An arginine on a target loop sits between the two chains of this antibody, paired with two heavy-chain aspartates and crowded by two light-chain arginines. The target is a DUF6894 domain-containing protein from Sphingomonas, and the binder is an antibody Fv.

Target sequence: MQRYFFHVLNQTSYVRDEVGAELASLTLARARASDAAGEILTSDLREGKTDIVFDVHVEDDEGARFLTVHIVATVEAGAPPH

Starting design: VH: QVQLVESGGGVVQPGRSLRLSCAASGFTYIIGQMHWVRQAPGKGLEWVAVIDDEGYDKSYIESVKGRFTISRDNSKNTLYLQMNSLRVEDTAVYYCALLYVLDFKIFFNWGQGTLVTVSS VL: DVVMTQSPLSLAVTLGQPASISCRSTQSMRKSNGYRSLNWFQQRPGQSPRRLIYKISNRDSGVPDRFSGSESGTDFTLKISRVEAEDVGLYYCMQLSRRSATFGQGTKVEIK

Folding the sequences together gives this model.
């Protein structure tokens, strides 16, 4: 078991996870980071954003960075989603 | 294999400034948390400052706050320490150190150090 | 603010005998869920420090298995099961978090 932290960096801010989660493996941490990225992407698309760039950083309590989930998405020629 | 090389040390009078650099090499692209650690002659190690991978978060020991500024230029893989209003008690060998992950293993590497002497 | 206190500050050991160095924290660093980030460093004469132990008990790459780390509460221990001539030098504990680090005062290990 190890505690991993899931920080979010977008174009304007860096939101730190101060709580973290105890997880049995880095594979589970990757899955959680992927889920978080999907939720952020979905929310951003529903808000009508058309140029989406952000990272989810997976780190331990020392700040050692094990993974980065980097998301780039664009919506072209359309009205904002409802 | 990452190598760290500090530079910019020297002899200066109290109240003057110095800028230390630490160049990282050995991999094509390295991002990691970086530290400055100092050791006065015949004394122990003293942590000075840390900067995160992107340079958003910086922290210092109390005795250097307002005088020292840590920064980094990731396009050059270089760490800096701007040291203003130097005091005699800042005399030390200054080491840079890098905390990073490669192949899911955590590494903590040290440079060879650069000597800063503050004296009248 | 966390203070790391090492004991002893100087240690003379006969070759082949065990050595033990203690490091005590004055308070818990529970900001990141405990002291899992306690490290031990060795500094041989005239050299830069190198890491021996990270996260309390994990040996770094290339570190002999005669070195081990442990904890009990806020007390941390580095043990050398059989001291060798190359083990002469200074030993430091360090508490590390994303936002700070603190070294102990150091312990000088010598062969008597």
């Amino acid at each position: 078991m190890q505690r991993y932290f899931f920080h979010v960096l977008n174009q304007t801010s860096y939101v730190r996870d101060e709580v973290g989660a105890e997880l049995a493996s880095l594979t589970l941490a990757r899955a959680r980071a992927s889920d978080a990225a999907g939720e952020i992407l979905t929310s951003d698309l529903r808000e009508g954003k058309t140029d989406i760039v952000f990272d989810v950083h997976v780190e331990d309590d020392e700040g050692a960075r094990f993974l980065t989930v980097h998301i780039v998405a664009t919506v072209e020629a359309g009205a904002p989603p409802h | 294999q990452v190598q760290l090389v500090e530079s910019g040390g020297g002899v200066v009078q109290p109240g003057r400034s110095l800028r230390l650099s630490c160049a990282a090499s050995g991999f094509t692209y390295i991002i990691g948390q970086m530290h400055w650690v100092r050791q006065a002659p015949g004394k122990g190690l003293e942590w000075v400052a840390v900067i995160d991978d992107e340079g958003y978060d910086k922290s210092y020991i109390e005795s250097v706050k307002g005088r020292f500024t840590i920064s980094r230029d990731n396009s050059k893989n270089t760490l800096y320490l701007q040291m203003n209003s130097l005091r005699v008690e800042d005399t030390a060998v200054y080491y840079c150190a890098l905390l990073y992950v490669l192949d899911f293993k955590i590494f903590f590497n040290w440079g060879q150090g650069t000597l800063v002497t503050v004296s009248s | 603010d966390v203070v790391m206190t090492q004991s002893p500050l100087s240690l003379a050991v006969t070759l082949g005998q065990p050595a033990s160095i203690s490091c005590r924290s004055t308070q818990s660093m529970r900001k990141s869920n405990g002291y899992r980030s306690l490290n031990w460093f060795q500094q041989r004469p005239g050299q830069s420090p190198r890491r021996l132990i990270y996260k309390i008990s994990n040996r770094d790459s290339g570190v002999p298995d005669r070195f081990s780390g442990s904890e009990s509460g806020t007390d941390f221990t580095l043990k050398i099961s059989r001291v060798e001539a190359e083990d002469v030098g200074l030993y430091y504990c360090m508490q590390l978090s994303r936002r700070s680090a603190t070294f102990g005062q150091g312990t000088k290990v010598e062969i008597k």

That arginine is Arg16. Nearby, another target loop runs from acidic Asp60, Asp61 and Glu62 through Gly63 and Ala64 to Arg65. Binder residues carry H: or L: for the heavy or light chain, and target residues have no prefix. Numbering is sequential along each chain.

All structures and binding outcomes here are computed, not measured. Each variant is compared with its parent, the best design so far.

## Two heavy-chain loops

With H: glutamine 33 to tyrosine and H: phenylalanine 104 to glycine, the variant is predicted to bind tighter than its parent. In CDR-H1, glutamine hydrogen-bonded to the Glu62 backbone. Tyrosine bonds to both Arg16 and Glu59 and rests against Glu59 and Gly63, plausibly because its hydroxyl can both donate and accept. In CDR-H3, glycine gives up phenylalanine's contacts with Leu26 and Leu67. The two effects cannot be separated, and both changes carry forward.

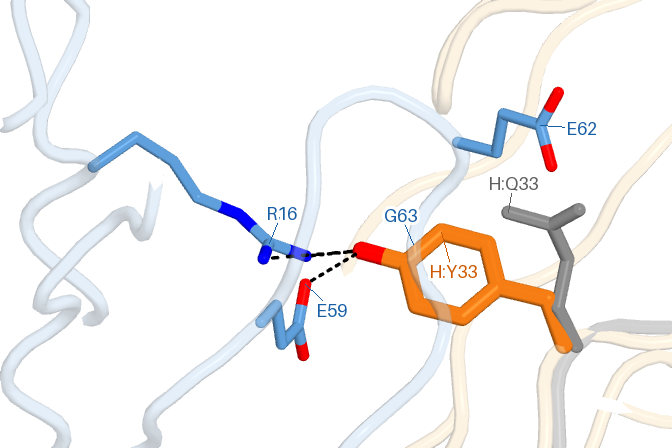
H: glutamine 33 to tyrosine, with the old side chain gray, the new one orange, and target residues Arg16, Glu59, Glu62 and Gly63 blue. Here and below, any dashes link polar atoms that lie close in one sampled model; the text counts only contacts that most of the models share.

## A ring in CDR-L3

The binder bearing L: serine 97 to phenylalanine is expected to hold the target far worse. Serine only grazed Asp61 and Glu62, and phenylalanine only grazes Asp61, so local contacts explain little. H:Tyr33 loses Glu59, hinting at an indirect disturbance.

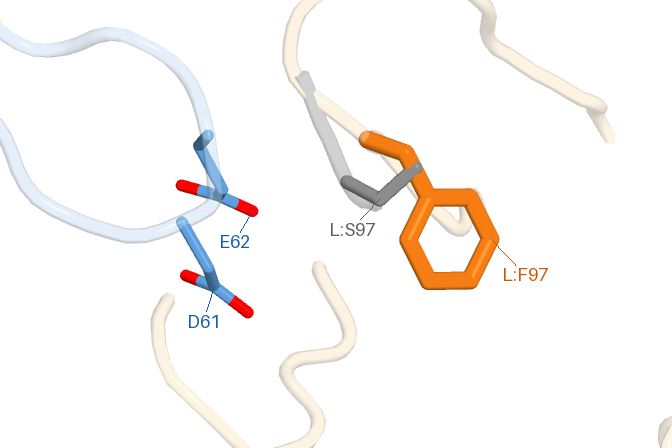
L: serine 97 to phenylalanine, near Asp61 and Glu62.

## Proline in CDR-H2

Following H: aspartate 53 to proline, predicted binding is stronger. Aspartate formed a salt bridge with Arg65 but also sat close to the negative Glu59. Proline still lies against Arg65 and carries no charge, so relief from repulsion probably outweighs the lost bridge. This variant becomes the parent.

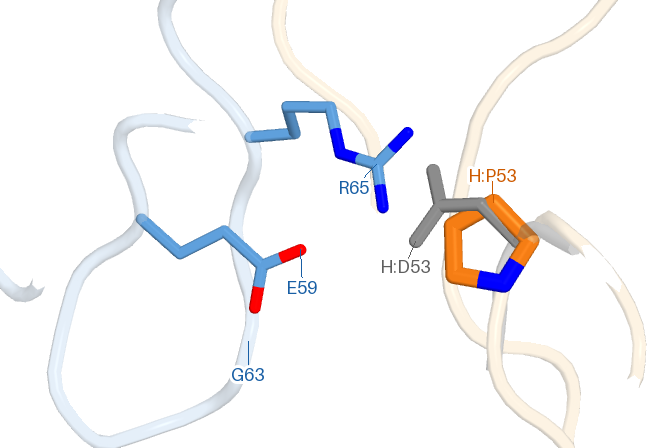
H: aspartate 53 to proline, with Glu59, Gly63 and Arg65.

## Smaller side chains in CDR-H3

Try H: leucine 99 to serine with H: isoleucine 106 to valine, and modelled binding drops sharply. Leucine covered Glu62, Gly63 and Ala64, whereas serine scarcely reaches Ala64. Valine keeps isoleucine's contacts with Ala64 and Phe66. The lost cover is the likelier cause, though neither change is tested alone.

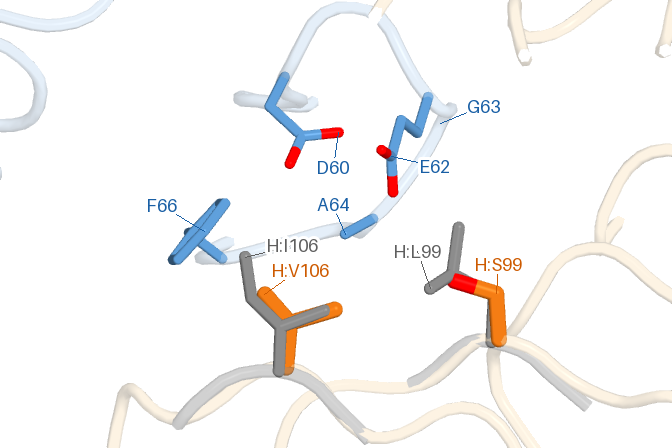
H: leucine 99 to serine and H: isoleucine 106 to valine, with Glu62, Gly63, Ala64 and Phe66.

## Histidine and arginine

With H: tyrosine 33 to histidine and L: asparagine 39 to arginine, the variant is predicted to bind more weakly than the parent. The shorter histidine bonds to the Gly63 backbone but lets go of Arg16 and Glu59. In CDR-L1, arginine turns a hydrogen bond with Glu62 into a salt bridge, apparently without compensating.

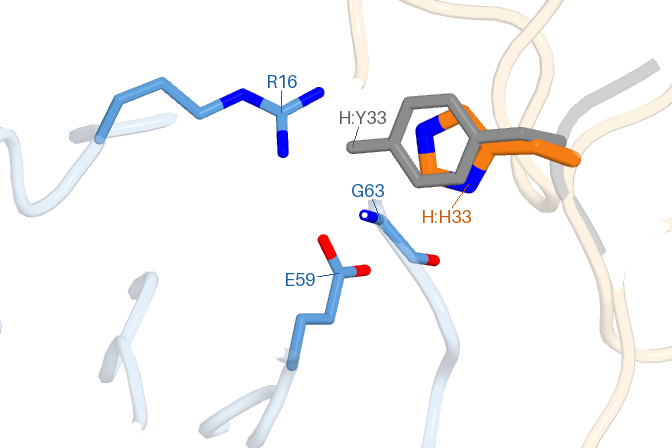
H: tyrosine 33 to histidine, with Arg16, Glu59 and Gly63.

## Charges around Arg16

The binder carrying H: aspartate 57 to glutamine and L: arginine 98 to glutamate is expected to stick far less well. Neutral glutamine loses the salt bridge to Arg16. Glutamate keeps the backbone hydrogen bond to Asp61, but sets a negative charge beside Glu18, arginine's former salt-bridge partner. The pose shifts and H:Asp52 also loses Arg16, suggesting that these charge pairs help position the antibody.

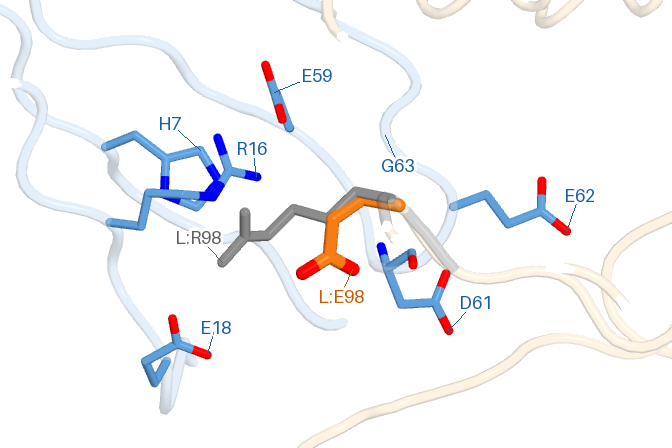
L: arginine 98 to glutamate, with target residues including Arg16, Glu18 and Asp61.

## Aspartate and lysine

After H: tyrosine 33 to aspartate and L: serine 97 to lysine, computed binding is weaker. Aspartate makes neither of tyrosine's hydrogen bonds and just brushes Glu62 and Gly63. Lysine, like serine, hardly meets Asp61 or Glu62, so its charge finds no partner there. L:Lys55 also loses its bridge to Asp61.

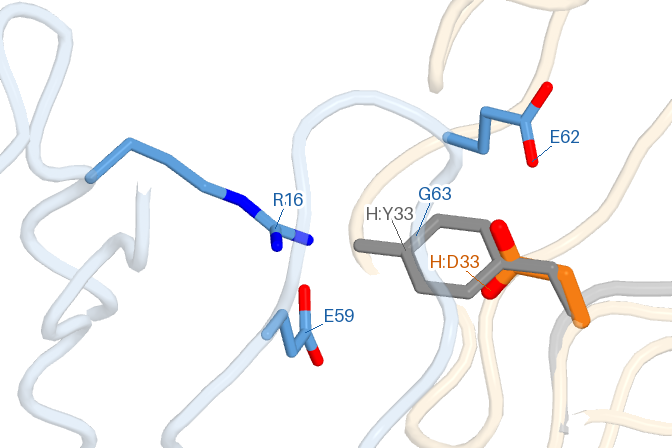
H: tyrosine 33 to aspartate, with Arg16, Glu59, Glu62 and Gly63.

## Leucine in CDR-L1

Try L: tyrosine 35 to leucine, and modelled binding holds about steady. Tyrosine lay against Arg3 and Phe5, while leucine settles on Asp61, and L:Ser37 gains a hydrogen bond to that aspartate. The exchange looks roughly even, and the parent stays.

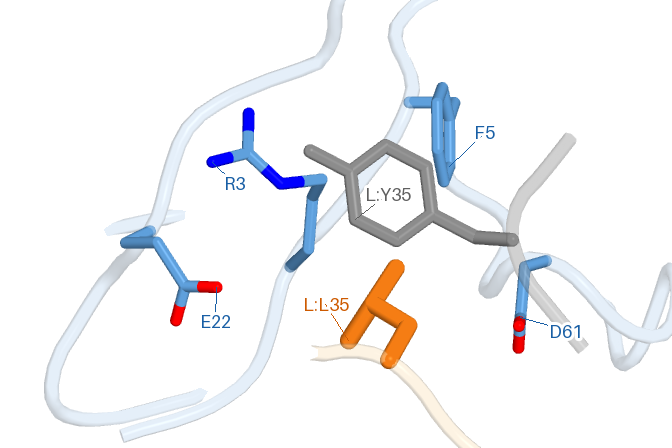
L: tyrosine 35 to leucine, with the old binder laid onto the new pose, near Arg3, Phe5 and Asp61.

## Proline and isoleucine

With H: leucine 99 to proline and L: tyrosine 35 to isoleucine, the variant is predicted to bind much more weakly. Proline retains only Ala64 of leucine's partners. Isoleucine leaves Arg3 and Phe5 and barely reaches Asp61. Since the previous variant tolerated losing that tyrosine, suspicion falls more on the proline.

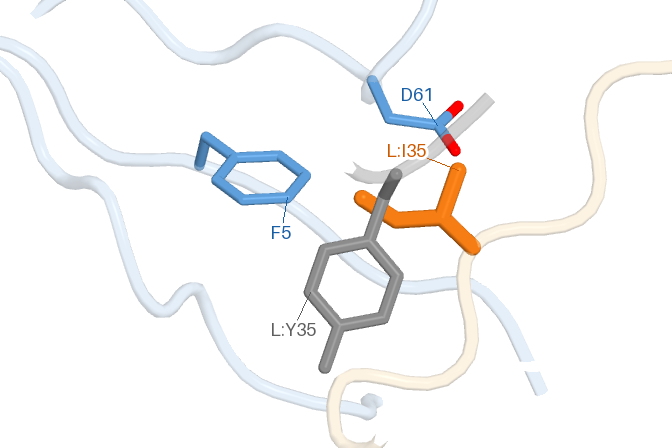
L: tyrosine 35 to isoleucine, with the old binder laid onto the new pose, near Phe5 and Asp61.

## Valine in CDR-H1

The binder bearing H: isoleucine 31 to valine is expected to stick about as well as the parent. Both side chains rest on Arg65, so the extra carbon seems dispensable. The parent keeps isoleucine.

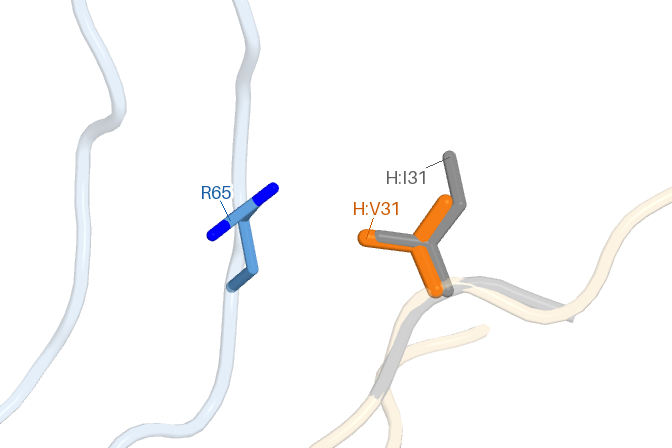
H: isoleucine 31 to valine, beside Arg65.

## Two heavy-chain tyrosines

Following H: tyrosine 33 to threonine and H: tyrosine 56 to arginine, predicted binding is far weaker. Threonine bonds to the Gly63 backbone in place of Arg16 and Glu59. In CDR-H2, arginine keeps Leu9 but loses Tyr14, on a patch that probably suits a ring better than a charge. H:Asp52 loses Arg16 too, and new contacts from L:Arg98 do not appear to make up the difference.

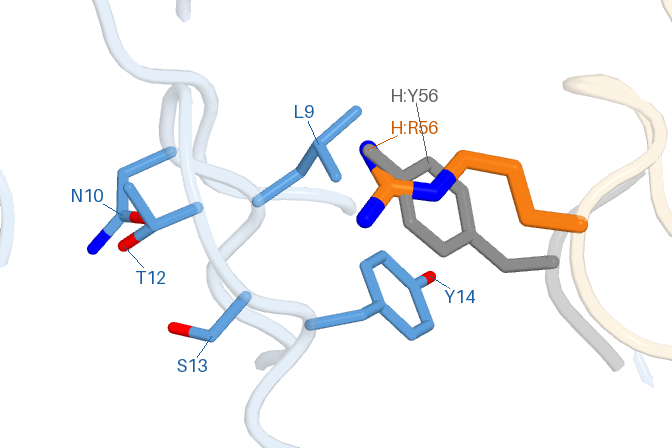
H: tyrosine 56 to arginine, with target residues including Leu9 and Tyr14.

## Glutamate in CDR-H1

Try H: isoleucine 31 to glutamate, and computed binding is about level. A salt bridge to Arg65 replaces the packing against it. Exposed charge pairs often gain little, since both partners must shed water. The change is not kept.

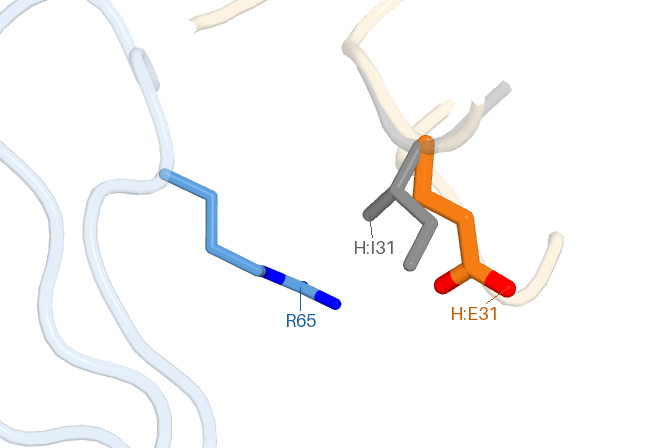
H: isoleucine 31 to glutamate, beside Arg65.

## Two light-chain charges

With L: lysine 55 to tyrosine and L: arginine 98 to phenylalanine, the variant is predicted to bind far more weakly. In the parent, the CDR-L2 lysine pairs with Asp60 and Asp61, and the arginine with Glu18. Neutral rings cannot form those salt bridges, a plausible cause, but the variant's placement is too uncertain to read its contacts.

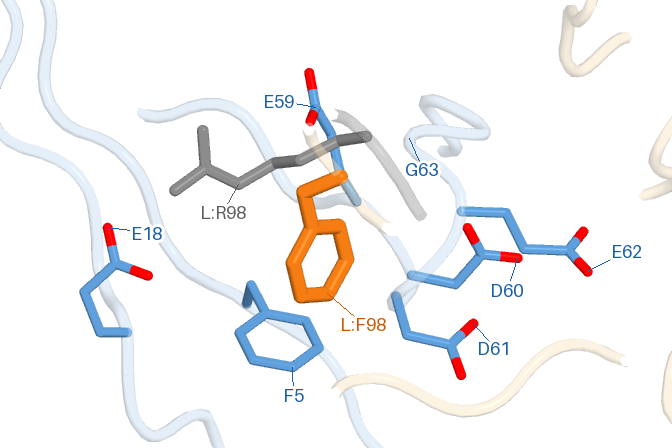
L: arginine 98 to phenylalanine, with the variant laid onto the parent's pose, near Glu18, Asp61 and Glu62.

## The acids of CDR-H2

The binder carrying H: aspartate 52 to glutamate and H: glutamate 54 to isoleucine is expected to hold on far worse. The longer acid at 52 leaves Arg16 for Arg65 and Tyr14. Isoleucine keeps Leu9 and avoids a like charge at Asp55, but gives up glutamate's bridge to Arg65. As Arg65 still has a partner, losing Arg16 may matter more.

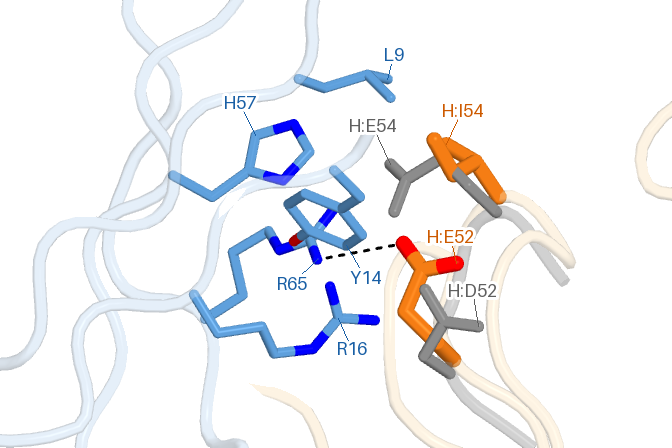
H: aspartate 52 to glutamate and H: glutamate 54 to isoleucine, with Leu9, Tyr14, Arg16 and Arg65.

## An isomer in CDR-L3

After L: leucine 96 to isoleucine, predicted binding is about as strong as before. Either isomer lies against Glu62, whose hydrogen bond passes from L:Asn39 to L:Ser37. Branching seems to matter little here, and leucine stays.

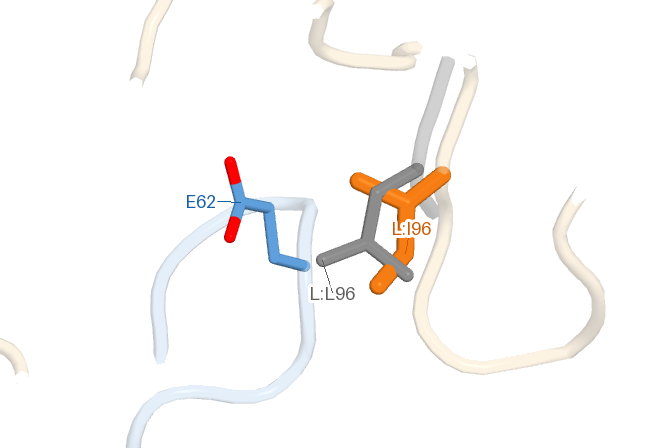
L: leucine 96 to isoleucine, beside Glu62.

## Glutamine and phenylalanine

Try H: aspartate 52 to glutamine with H: leucine 99 to phenylalanine, and modelled binding falls. Phenylalanine covers Glu62, Gly63 and Ala64 as leucine did. Glutamine trades the Arg16 salt bridge for contact with Tyr14, and H:Tyr33 loses its bond to Arg16 as well. That points toward position 52, without clearing the phenylalanine.

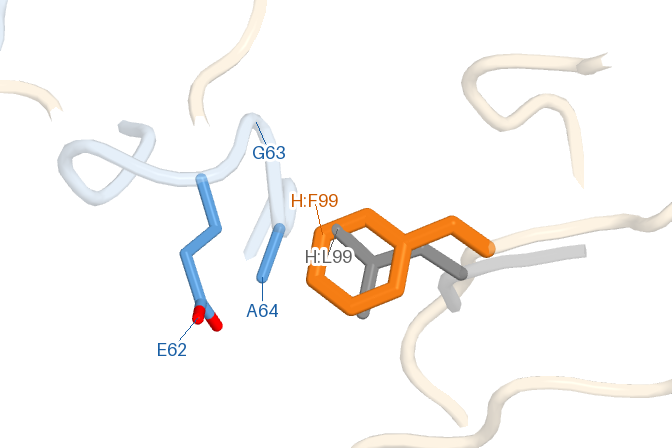
H: leucine 99 to phenylalanine, with Glu62, Gly63 and Ala64.

## The design and its target

The best design is the third variant, combining H: glutamine 33 to tyrosine, H: aspartate 53 to proline and H: phenylalanine 104 to glycine. It is predicted to bind far better than the start, with a confidently modelled interface.

Final design: VH: QVQLVESGGGVVQPGRSLRLSCAASGFTYIIGYMHWVRQAPGKGLEWVAVIDPEGYDKSYIESVKGRFTISRDNSKNTLYLQMNSLRVEDTAVYYCALLYVLDGKIFFNWGQGTLVTVSS VL: DVVMTQSPLSLAVTLGQPASISCRSTQSMRKSNGYRSLNWFQQRPGQSPRRLIYKISNRDSGVPDRFSGSESGTDFTLKISRVEAEDVGLYYCMQLSRRSATFGQGTKVEIK

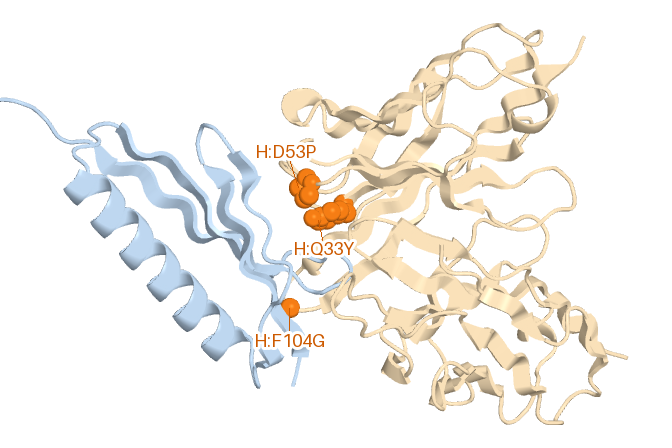
The final complex, with the target pale blue, the binder pale orange and side chains that differ from the start as orange spheres.

The predictions favor surrounding Arg16 with short acids at H:52 and H:57, plus a tyrosine at H:33 that also reaches Glu59. They favor positive charges at L:55 and L:98 for Asp60, Asp61 and Glu18, a leucine at H:99 across Glu62 to Ala64, and a ring at H:56 against Leu9 and Tyr14. These preferences come from paired changes, so each is an inference.

Single changes give firmer guidance. H:31, L:35 and L:96 tolerate the replacements tried alone. The predictions prefer proline at H:53 to an acid that crowds Glu59, even at the cost of a salt bridge, and they weigh heavily against phenylalanine in place of the small serine at L:97.